The starting design is an 86-residue helical minibinder, modelled against triose-phosphate isomerase from Streptomycetaceae. Every structure and binding effect described here is computed, and none is measured.

Target sequence: MSFHLHLRAVPSAEVRPDSAWIEPFMRESWDNHAAEYDAGIADSIEKDFAQINQLYTGAPDGPADPGNPSGLPIFGGTSVPREDGPPFVLLSAEQVADAAAFLSVTTFDSRWEASGAAISAHWGGEPAFVREIFLGHHEDLVAFYRAAADSGKAVLKAFWY

Starting binder sequence: MMEELKKALEEFNEETFEVLVKFFREELGFSEEEAEEHASIIVEYLEEGFDVKVVYYALKYFYKNPDKSFETVLKNLEALGRNRRR

Folding the sequences together gives this model.
């Protein structure tokens, strides 16, 4: 039951940028998450997403520059307010392609050399174990965004329990 | 085996225990009794709501580092698998 980021790919023509549409759409995805993960149309990251953003941008809440594509995988996009939690976030198909392109040229080893000590200190586990966790999250995100971009889809993000 | 394990953890159903026993016995060389004890502990973590991805990566780490003790793997799981927002 941890606070998590849930990602779902969606055809651009189907998305409506209002919380009344987005909430049941994202809830349905979460209710079926194992099947959607297997199909490559959803991904989720519990509690670690701020540190994954740190891996990509240099800071847990980065990037400072909204034009920097390194921020697109986790926090970047257009906010859609919710009454009862953090806003939903929408990436257009173009932003999804930019996120996938960024991830495709990202060298995990270089990013881990830069941020891994801080991430490991935050967690308190063995650095090699923490690295395995974050490599897994990275590989899952690469696969998710590549599939979404290849299909020309938008992506919706929910930050919730 | 690792693919089968990943799916069993994600789906978390009545077959998950037997897949974990098979993993500990066949991939890590534990006796049937030890494999059942270890599998039982992992099922308890899943029932308590530990992050399935972290559980999977802990077992993958153990598979890649079989000289580690199961107790060490559990310590890493406890450090990373609990909700950090507290």
């Amino acid at each position: 039951m941890s606070f998590h980021l849930h990602l779902r790919a969606v055809p651009s023509a189907e998305v409506r940028p209002d919380s009344a549409w987005i909430e049941p759409f994202m809830r349905e995805s979460w209710d079926n998450h194992a099947a959607e993960y297997d199909a490559g149309i959803a991904d989720s990251i519990e509690k670690d997403f701020a540190q994954i953003n740190q891996l990509y941008t240099g800071a847990p809440d980065g990037p400072a520059d909204p034009g920097n594509p390194s921020g697109l995988p986790i926090f970047g996009g257009t906010s859609v307010p919710r009454e009862d939690g953090p806003p939903f976030v929408l990436l257009s198909a173009e932003q999804v392609a930019d996120a996938a392109a960024f991830l495709s040229v990202t060298t995990f080893d270089s990013r881990w050399e830069a941020s891994g000590a801080a991430i490991s200190a935050h967690w308190g586990g063995e650095p090699a174990f923490v690295r395995e966790i974050f490599l897994g999250h990275h590989e899952d995100l690469v696969a998710f965004y590549r599939a979404a971009a290849d299909s020309g889809k938008a992506v919706l993000k929910a930050f919730w329990y | 085996m690792m693919e089968e394990l990943k799916k069993a953890l994600e789906e978390f159903n009545e077959e998950t225990f037997e897949v974990l026993v098979k993993f500990f016995r066949e991939e890590l060389g534990f006796s049937e009794e030890e494999a059942e004890e270890h599998a039982s502990i992992i099922v308890e973590y899943l029932e308590e709501g530990f992050d399935v991805k972290v559980v999977y990566y802990a077992l993958k780490y153990f598979y890649k580092n079989p000289d580690k003790s199961f107790e060490t793997v559990l310590k890493n799981l406890e450090a990373l698998g609990r909700n950090r927002r507290r």

The binder sits mainly on its fourth and fifth helices. Its Val54, Tyr57, Ala58, Tyr61 and Leu80 cover a largely nonpolar patch that includes the target's Trp123, Ala128, Phe129, Ile133 and Gly136. Acidic residues border the patch: binder Lys53 forms salt bridges with target Asp43 and Asp140, and binder Lys64 pairs with target Glu132. In the loop before helix 4, binder Asp51 lies close to target Glu46 and Asp48.

Introducing p.Tyr61Met in helix 4 is predicted to lower binding to the target. The tyrosine rests against target Ala128 and Phe129 and hydrogen-bonds to target Glu126. With methionine, the binder cannot be placed reliably, so there are no new contacts to examine. A flexible chain may be a poor substitute for a flat ring on this surface. The starting design remains the running best.

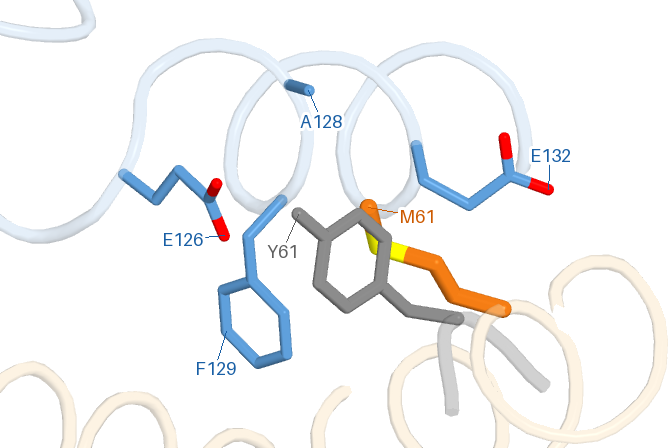
Close-up of p.Tyr61Met, with the old side chain in gray, the new one in orange, and target Glu126, Ala128, Phe129 and Glu132 in blue. Here and below, any dashes link polar atoms that lie close in one sampled model; the discussion ignores those that don't recur across predictions.

In the next mutant, p.Lys6Arg renders the modelled binder stickier toward the target. Lysine at this helix 1 position only grazes target Asp140, whereas arginine forms a salt bridge with it. The longer reach and broad guanidinium group probably make the carboxylate easier to engage. Binder Arg84 loses its contact with target Trp123, but the mutant still becomes the running best, and Arg6 is carried forward.

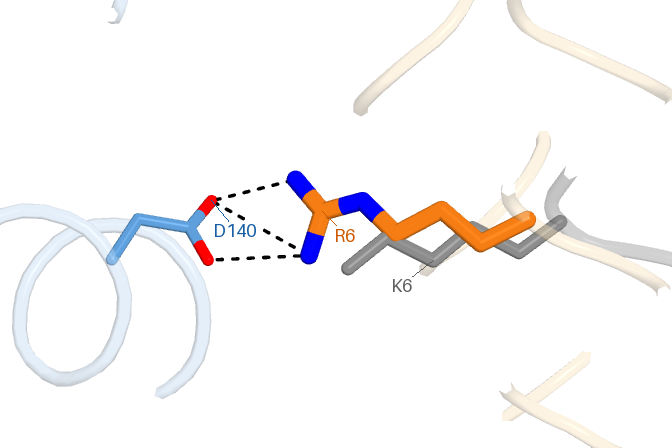
Close-up of p.Lys6Arg with target Asp140.

The thing to know about p.Asp51Pro is that it weakens the predicted interaction. Proline keeps the loop against target Glu46 and removes a close approach of negative charges, while binder Arg84 gains a salt bridge with target Asp48. These changes look favorable, so the contacts do not explain the result. Proline's rigid backbone and missing amide hydrogen may suit this loop poorly. The running best keeps Asp51.

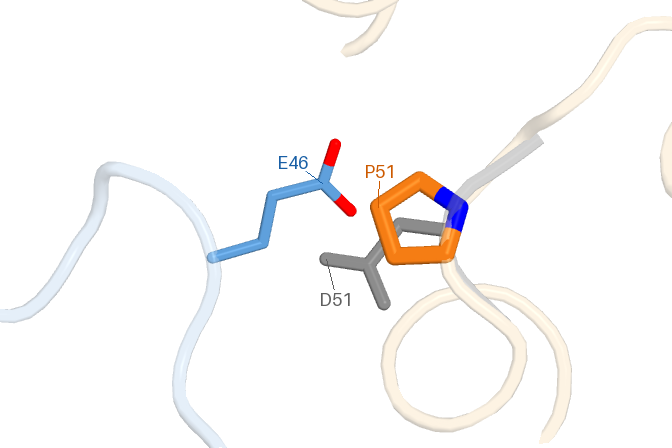
Close-up of p.Asp51Pro with target Glu46.

Here's what p.Leu77Met does to this binder: it keeps computed affinity about the same. From helix 5, both leucine and methionine merely brush target Phe129, which suggests that neither contributes much. Elsewhere, binder Arg84 regains contact with target Trp123, while binder Val54 loses contact with target Ile133. The mutation is not kept.

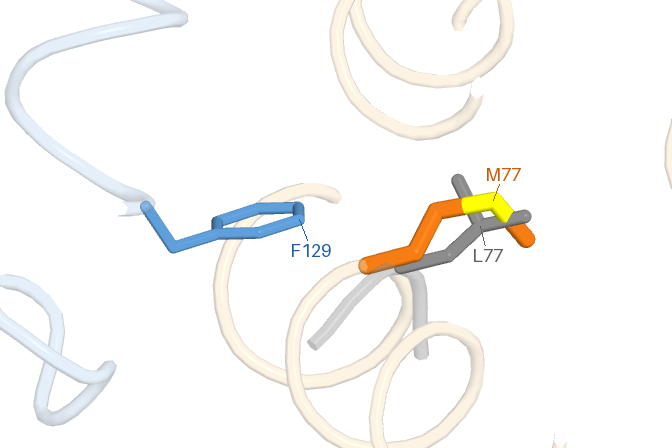
Close-up of p.Leu77Met with target Phe129.

Introducing p.Asn83Phe is expected to leave binding essentially intact. The asparagine, near the end of helix 5, makes only glancing contact with target Met1 and Ser2, and phenylalanine finds no consistent partner. Extra hydrophobic surface presumably offers little unless it is buried against something. The running best is unchanged.

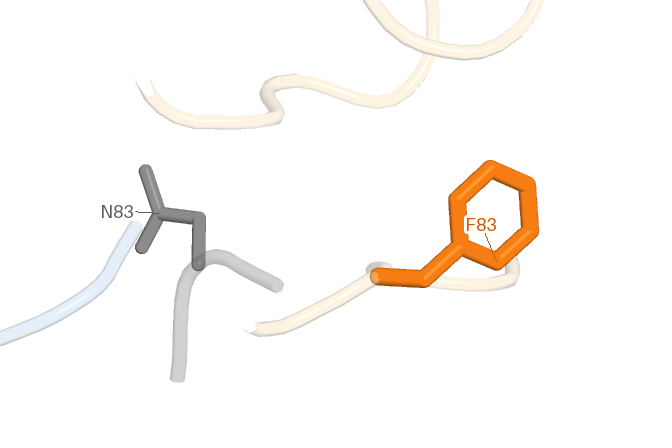
Close-up of p.Asn83Phe, with the old binder laid onto the new pose and no target residue near enough to be drawn.

Back in helix 4, p.Tyr61Arg renders the binder less sticky in the prediction. In the running best, the tyrosine lies against target Ala128, Phe129 and Glu132 and hydrogen-bonds to target Glu126. The arginine mutant has no dependable bound arrangement, despite the acidic partners nearby. Together with the methionine result, this suggests that a positive charge cannot replace the fit of the ring. Tyr61 stays.

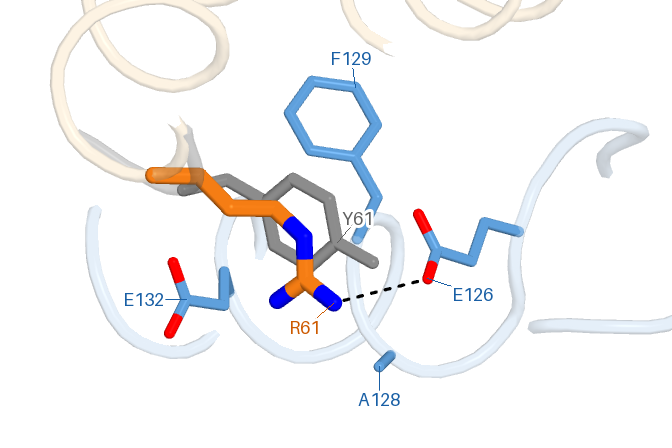
Close-up of p.Tyr61Arg with target Glu126, Ala128, Phe129 and Glu132.

Taken together, p.Asn76Met and p.Arg82Gln weaken the modelled interaction. Both lie in helix 5. Binder Asn76 touches target Phe129 and hydrogen-bonds to the backbone of target Glu126, whereas methionine touches both residues without making that bond. Binder Gln82 loses the faint contact that arginine has with target Lys47. New hydrogen bonds from binder Asn83 and Arg84, and a salt bridge from the latter to target Asp48, do not make up the difference. The lost backbone bond is a plausible cause, but the two mutations are not separated, and neither is kept.

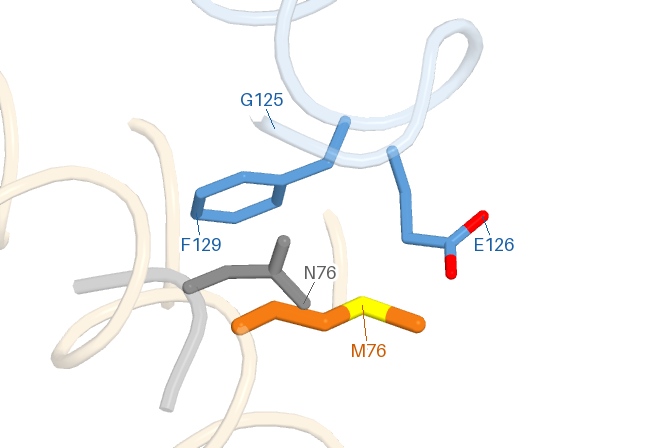
Close-up of p.Asn76Met with target Gly125, Glu126 and Phe129.

Here's what p.Arg84Leu does at the end of helix 5: it leaves predicted affinity roughly unchanged. Either residue leans against target Lys47 and hydrogen-bonds through its own backbone to target Ser2. Neither contact requires a positive charge, which may be why leucine serves about as well. The running best retains Arg84.

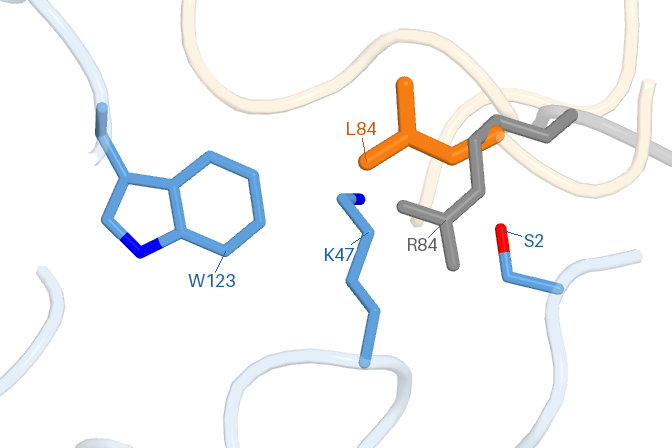
Close-up of p.Arg84Leu with target Ser2, Lys47 and Trp123.

Introducing p.Lys60Pro with p.Asn76Leu is predicted to lower binding sharply. In the running best, binder Lys60 forms a salt bridge with target Glu139, and binder Asn76 bonds to the backbone of target Glu126. Neither replacement side chain can make those interactions, and the mutant's placement on the target is uncertain. Proline may also distort helix 4, which carries much of the interface, although the damage cannot be assigned to one mutation. Both are dropped.

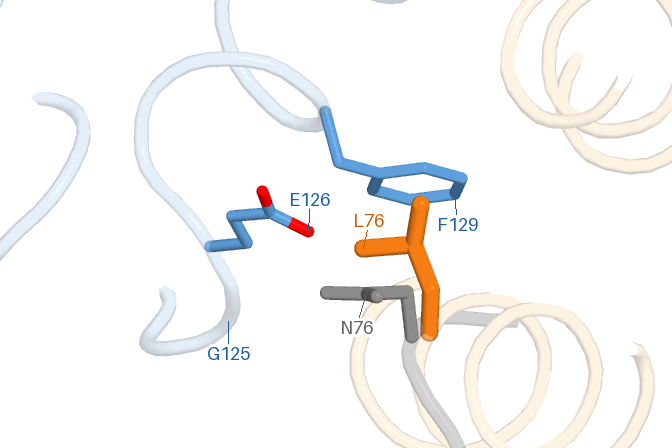
Close-up of p.Asn76Leu, with the mutant laid onto the earlier design's pose beside target Gly125, Glu126 and Phe129.

In the next mutant, p.Tyr61Phe renders the modelled binder about as sticky as before. Phenylalanine gives up the hydrogen bond to target Glu126 but still covers target Ala128, Phe129 and Glu132. Binder Asn83 also gains contact with target Trp123, and binder Arg84 pairs with target Asp48. Set beside methionine and arginine, this suggests that the aromatic ring matters at position 61 and the hydroxyl is dispensable. With no clear gain, Tyr61 stays.

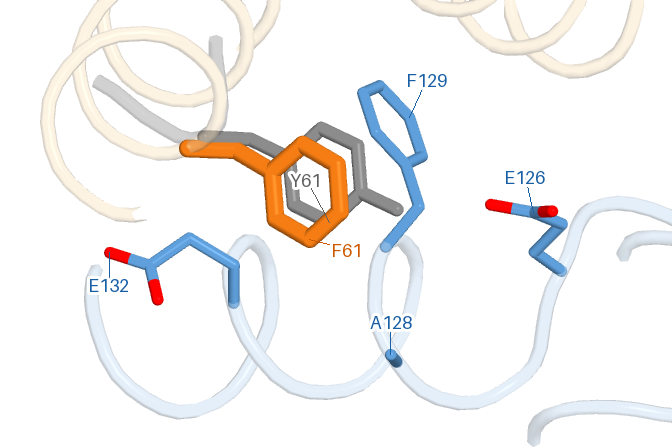
Close-up of p.Tyr61Phe with target Glu126, Ala128, Phe129 and Glu132.

The thing to know about p.Asp51Glu is that it greatly strengthens the predicted interaction. Glutamate keeps the loop's contact with target Glu46 and adds a hydrogen bond to that residue's backbone, while binder Tyr57 gains contact with target His137. The extra methylene probably lets the carboxylate reach a backbone amide that aspartate misses and that proline's side chain cannot engage. This seems to outweigh the nearby negative charges of target Glu46 and Asp48. The new running best carries Arg6 and Glu51.

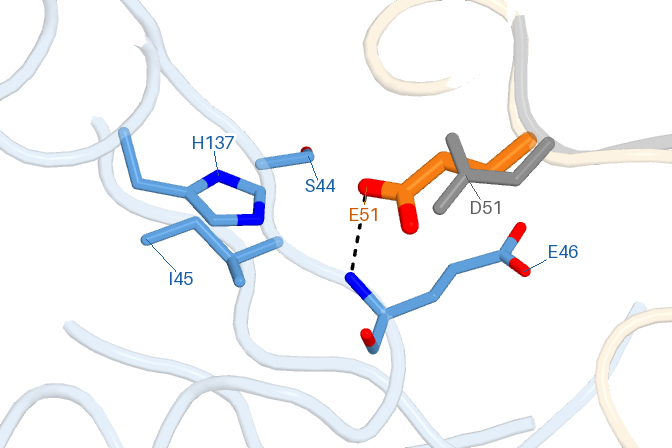
Close-up of p.Asp51Glu with target Ser44, Ile45, Glu46 and His137.

Here's what p.Glu10His and p.Tyr57Phe do together: they raise computed affinity. In helix 1, His10 keeps the glutamate's contact with target Tyr37 and extends it to target Ala34. In helix 4, Phe57 stays against target Ile133, Gly136 and His137 but lacks the tyrosine's hydrogen bonds to the target's Gly136 backbone and Asp140. Binder Lys53 now also presses against target Asp140, and binder Asn76 loses a hydrogen bond to the side chain of target Glu126. Better packing may explain the gain, though neither mutation can take the credit alone. Both join the running best.

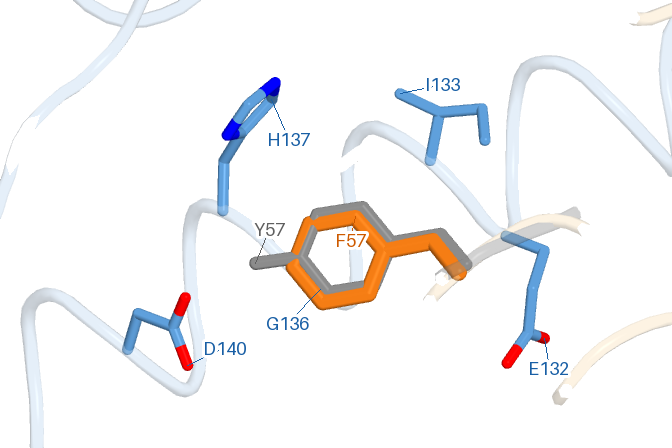
Close-up of p.Tyr57Phe with target Glu132, Ile133, Gly136, His137 and Asp140.

Introducing p.Arg84Asn is expected to leave binding about where it is. In the current running best, the arginine has hydrogen bonds with target Glu46 and Lys47, a salt bridge with target Asp48 and contact with target Trp123. Asparagine instead bonds to target Ser2 and rests against target Lys47. That so much can be exchanged with so little effect suggests an adaptable helix end that contributes modestly. Arg84 stays.

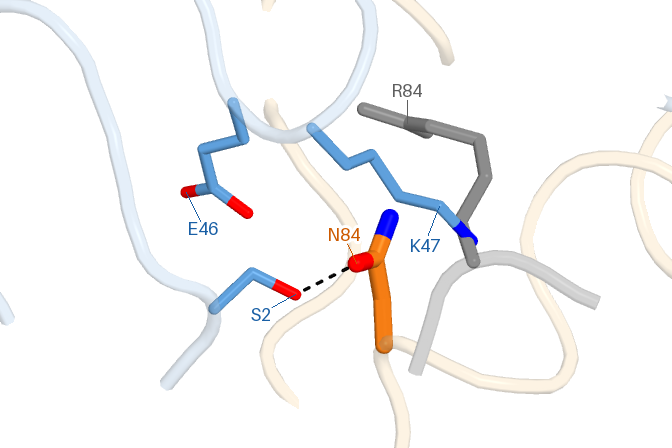
Close-up of p.Arg84Asn, with the old binder laid onto the new pose beside target Ser2, Glu46 and Lys47.

In combination, p.Glu51Leu and p.Val54His render the modelled binder less sticky. Leucine still touches target Glu46 but cannot make the glutamate's bond to its backbone. In helix 4, histidine trades valine's nonpolar contact with target Ile133 for a hydrogen bond to target Asp48, and binder Lys53 loses its close packing against target Asp140. As with proline, removing the negative charge at position 51 brings no net benefit, though here a second mutation clouds the reading. Neither is kept.

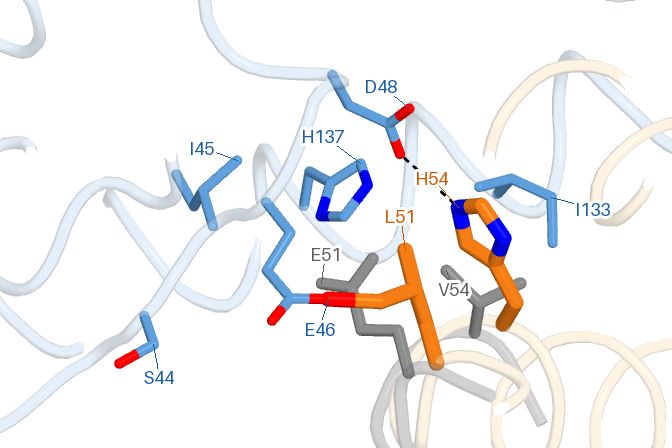
Close-up of p.Glu51Leu and p.Val54His with target Ser44, Ile45, Glu46, Asp48, Ile133 and His137.

The thing to know about p.Val54His paired with p.Arg84Thr is that it leaves the predicted interaction largely alone. Binder His54 again swaps target Ile133 for target Asp48, and binder Lys53 again loses its packing against target Asp140. Threonine hydrogen-bonds to target Lys47 and touches target Trp123, without the arginine's salt bridge. Since histidine is tolerated here, losing binder Glu51 is the likelier cause of the previous decline, although compensation by threonine cannot be excluded. The running best is unchanged.

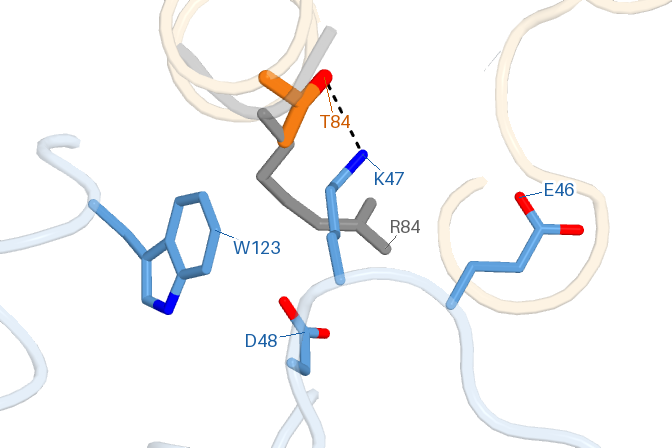
Close-up of p.Arg84Thr with target Glu46, Lys47, Asp48 and Trp123.

Here's what p.Phe57His does to this binder: it lowers predicted affinity by a wide margin. Histidine stays against target Ile133 and Gly136 and gains a hydrogen bond to target Asp140, but loses contact with target His137. Binder Lys60 also loses its salt bridge with target Glu139, and binder Glu3 comes near the like charge of target Asp38. The smaller, more polar ring probably fills this site less well than phenylalanine or tyrosine does. Phe57 stays.

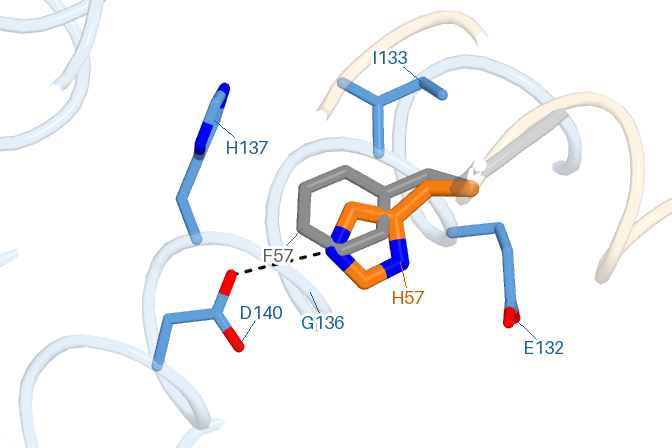
Close-up of p.Phe57His with target Glu132, Ile133, Gly136, His137 and Asp140.

The best design overall carries p.Lys6Arg, p.Glu10His, p.Asp51Glu and p.Tyr57Phe. It is predicted to bind far better than the starting design, and its interface is modelled with confidence.

Final binder sequence: MMEELRKALHEFNEETFEVLVKFFREELGFSEEEAEEHASIIVEYLEEGFEVKVVYFALKYFYKNPDKSFETVLKNLEALGRNRRR

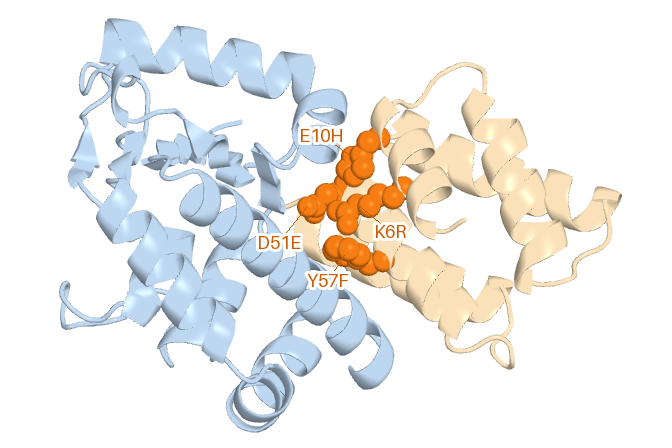
The whole final complex, with the target in pale blue, the binder in pale orange and the side chains that differ from the start as orange spheres.

Against this target, the predictions favor a nonpolar center built on six-membered aromatic rings. Binder position 57 suits phenylalanine over target Ile133, Gly136 and His137, a gain seen only alongside binder His10, and position 61 accepts tyrosine or phenylalanine over target Ala128 and Phe129. Binder Val54, Ala58 and Leu80 complete this surface. Around it, the predictions favor polar side chains long enough to reach their partners, above all binder Glu51 for the backbone of target Glu46, and also binder Arg6 for target Asp140. The best design also keeps its Lys53, Lys60 and Lys64 against the acidic rim, and its Asn76 on the backbone of target Glu126.

The predictions disfavor methionine or arginine at binder position 61, histidine at 57 and proline at 51. Paired mutations also caution, less firmly, against proline within helix 4 and nonpolar replacements at 51 or 76. Binder positions 77, 83 and 84 tolerate the substitutions tried, with no clear gain in predicted binding.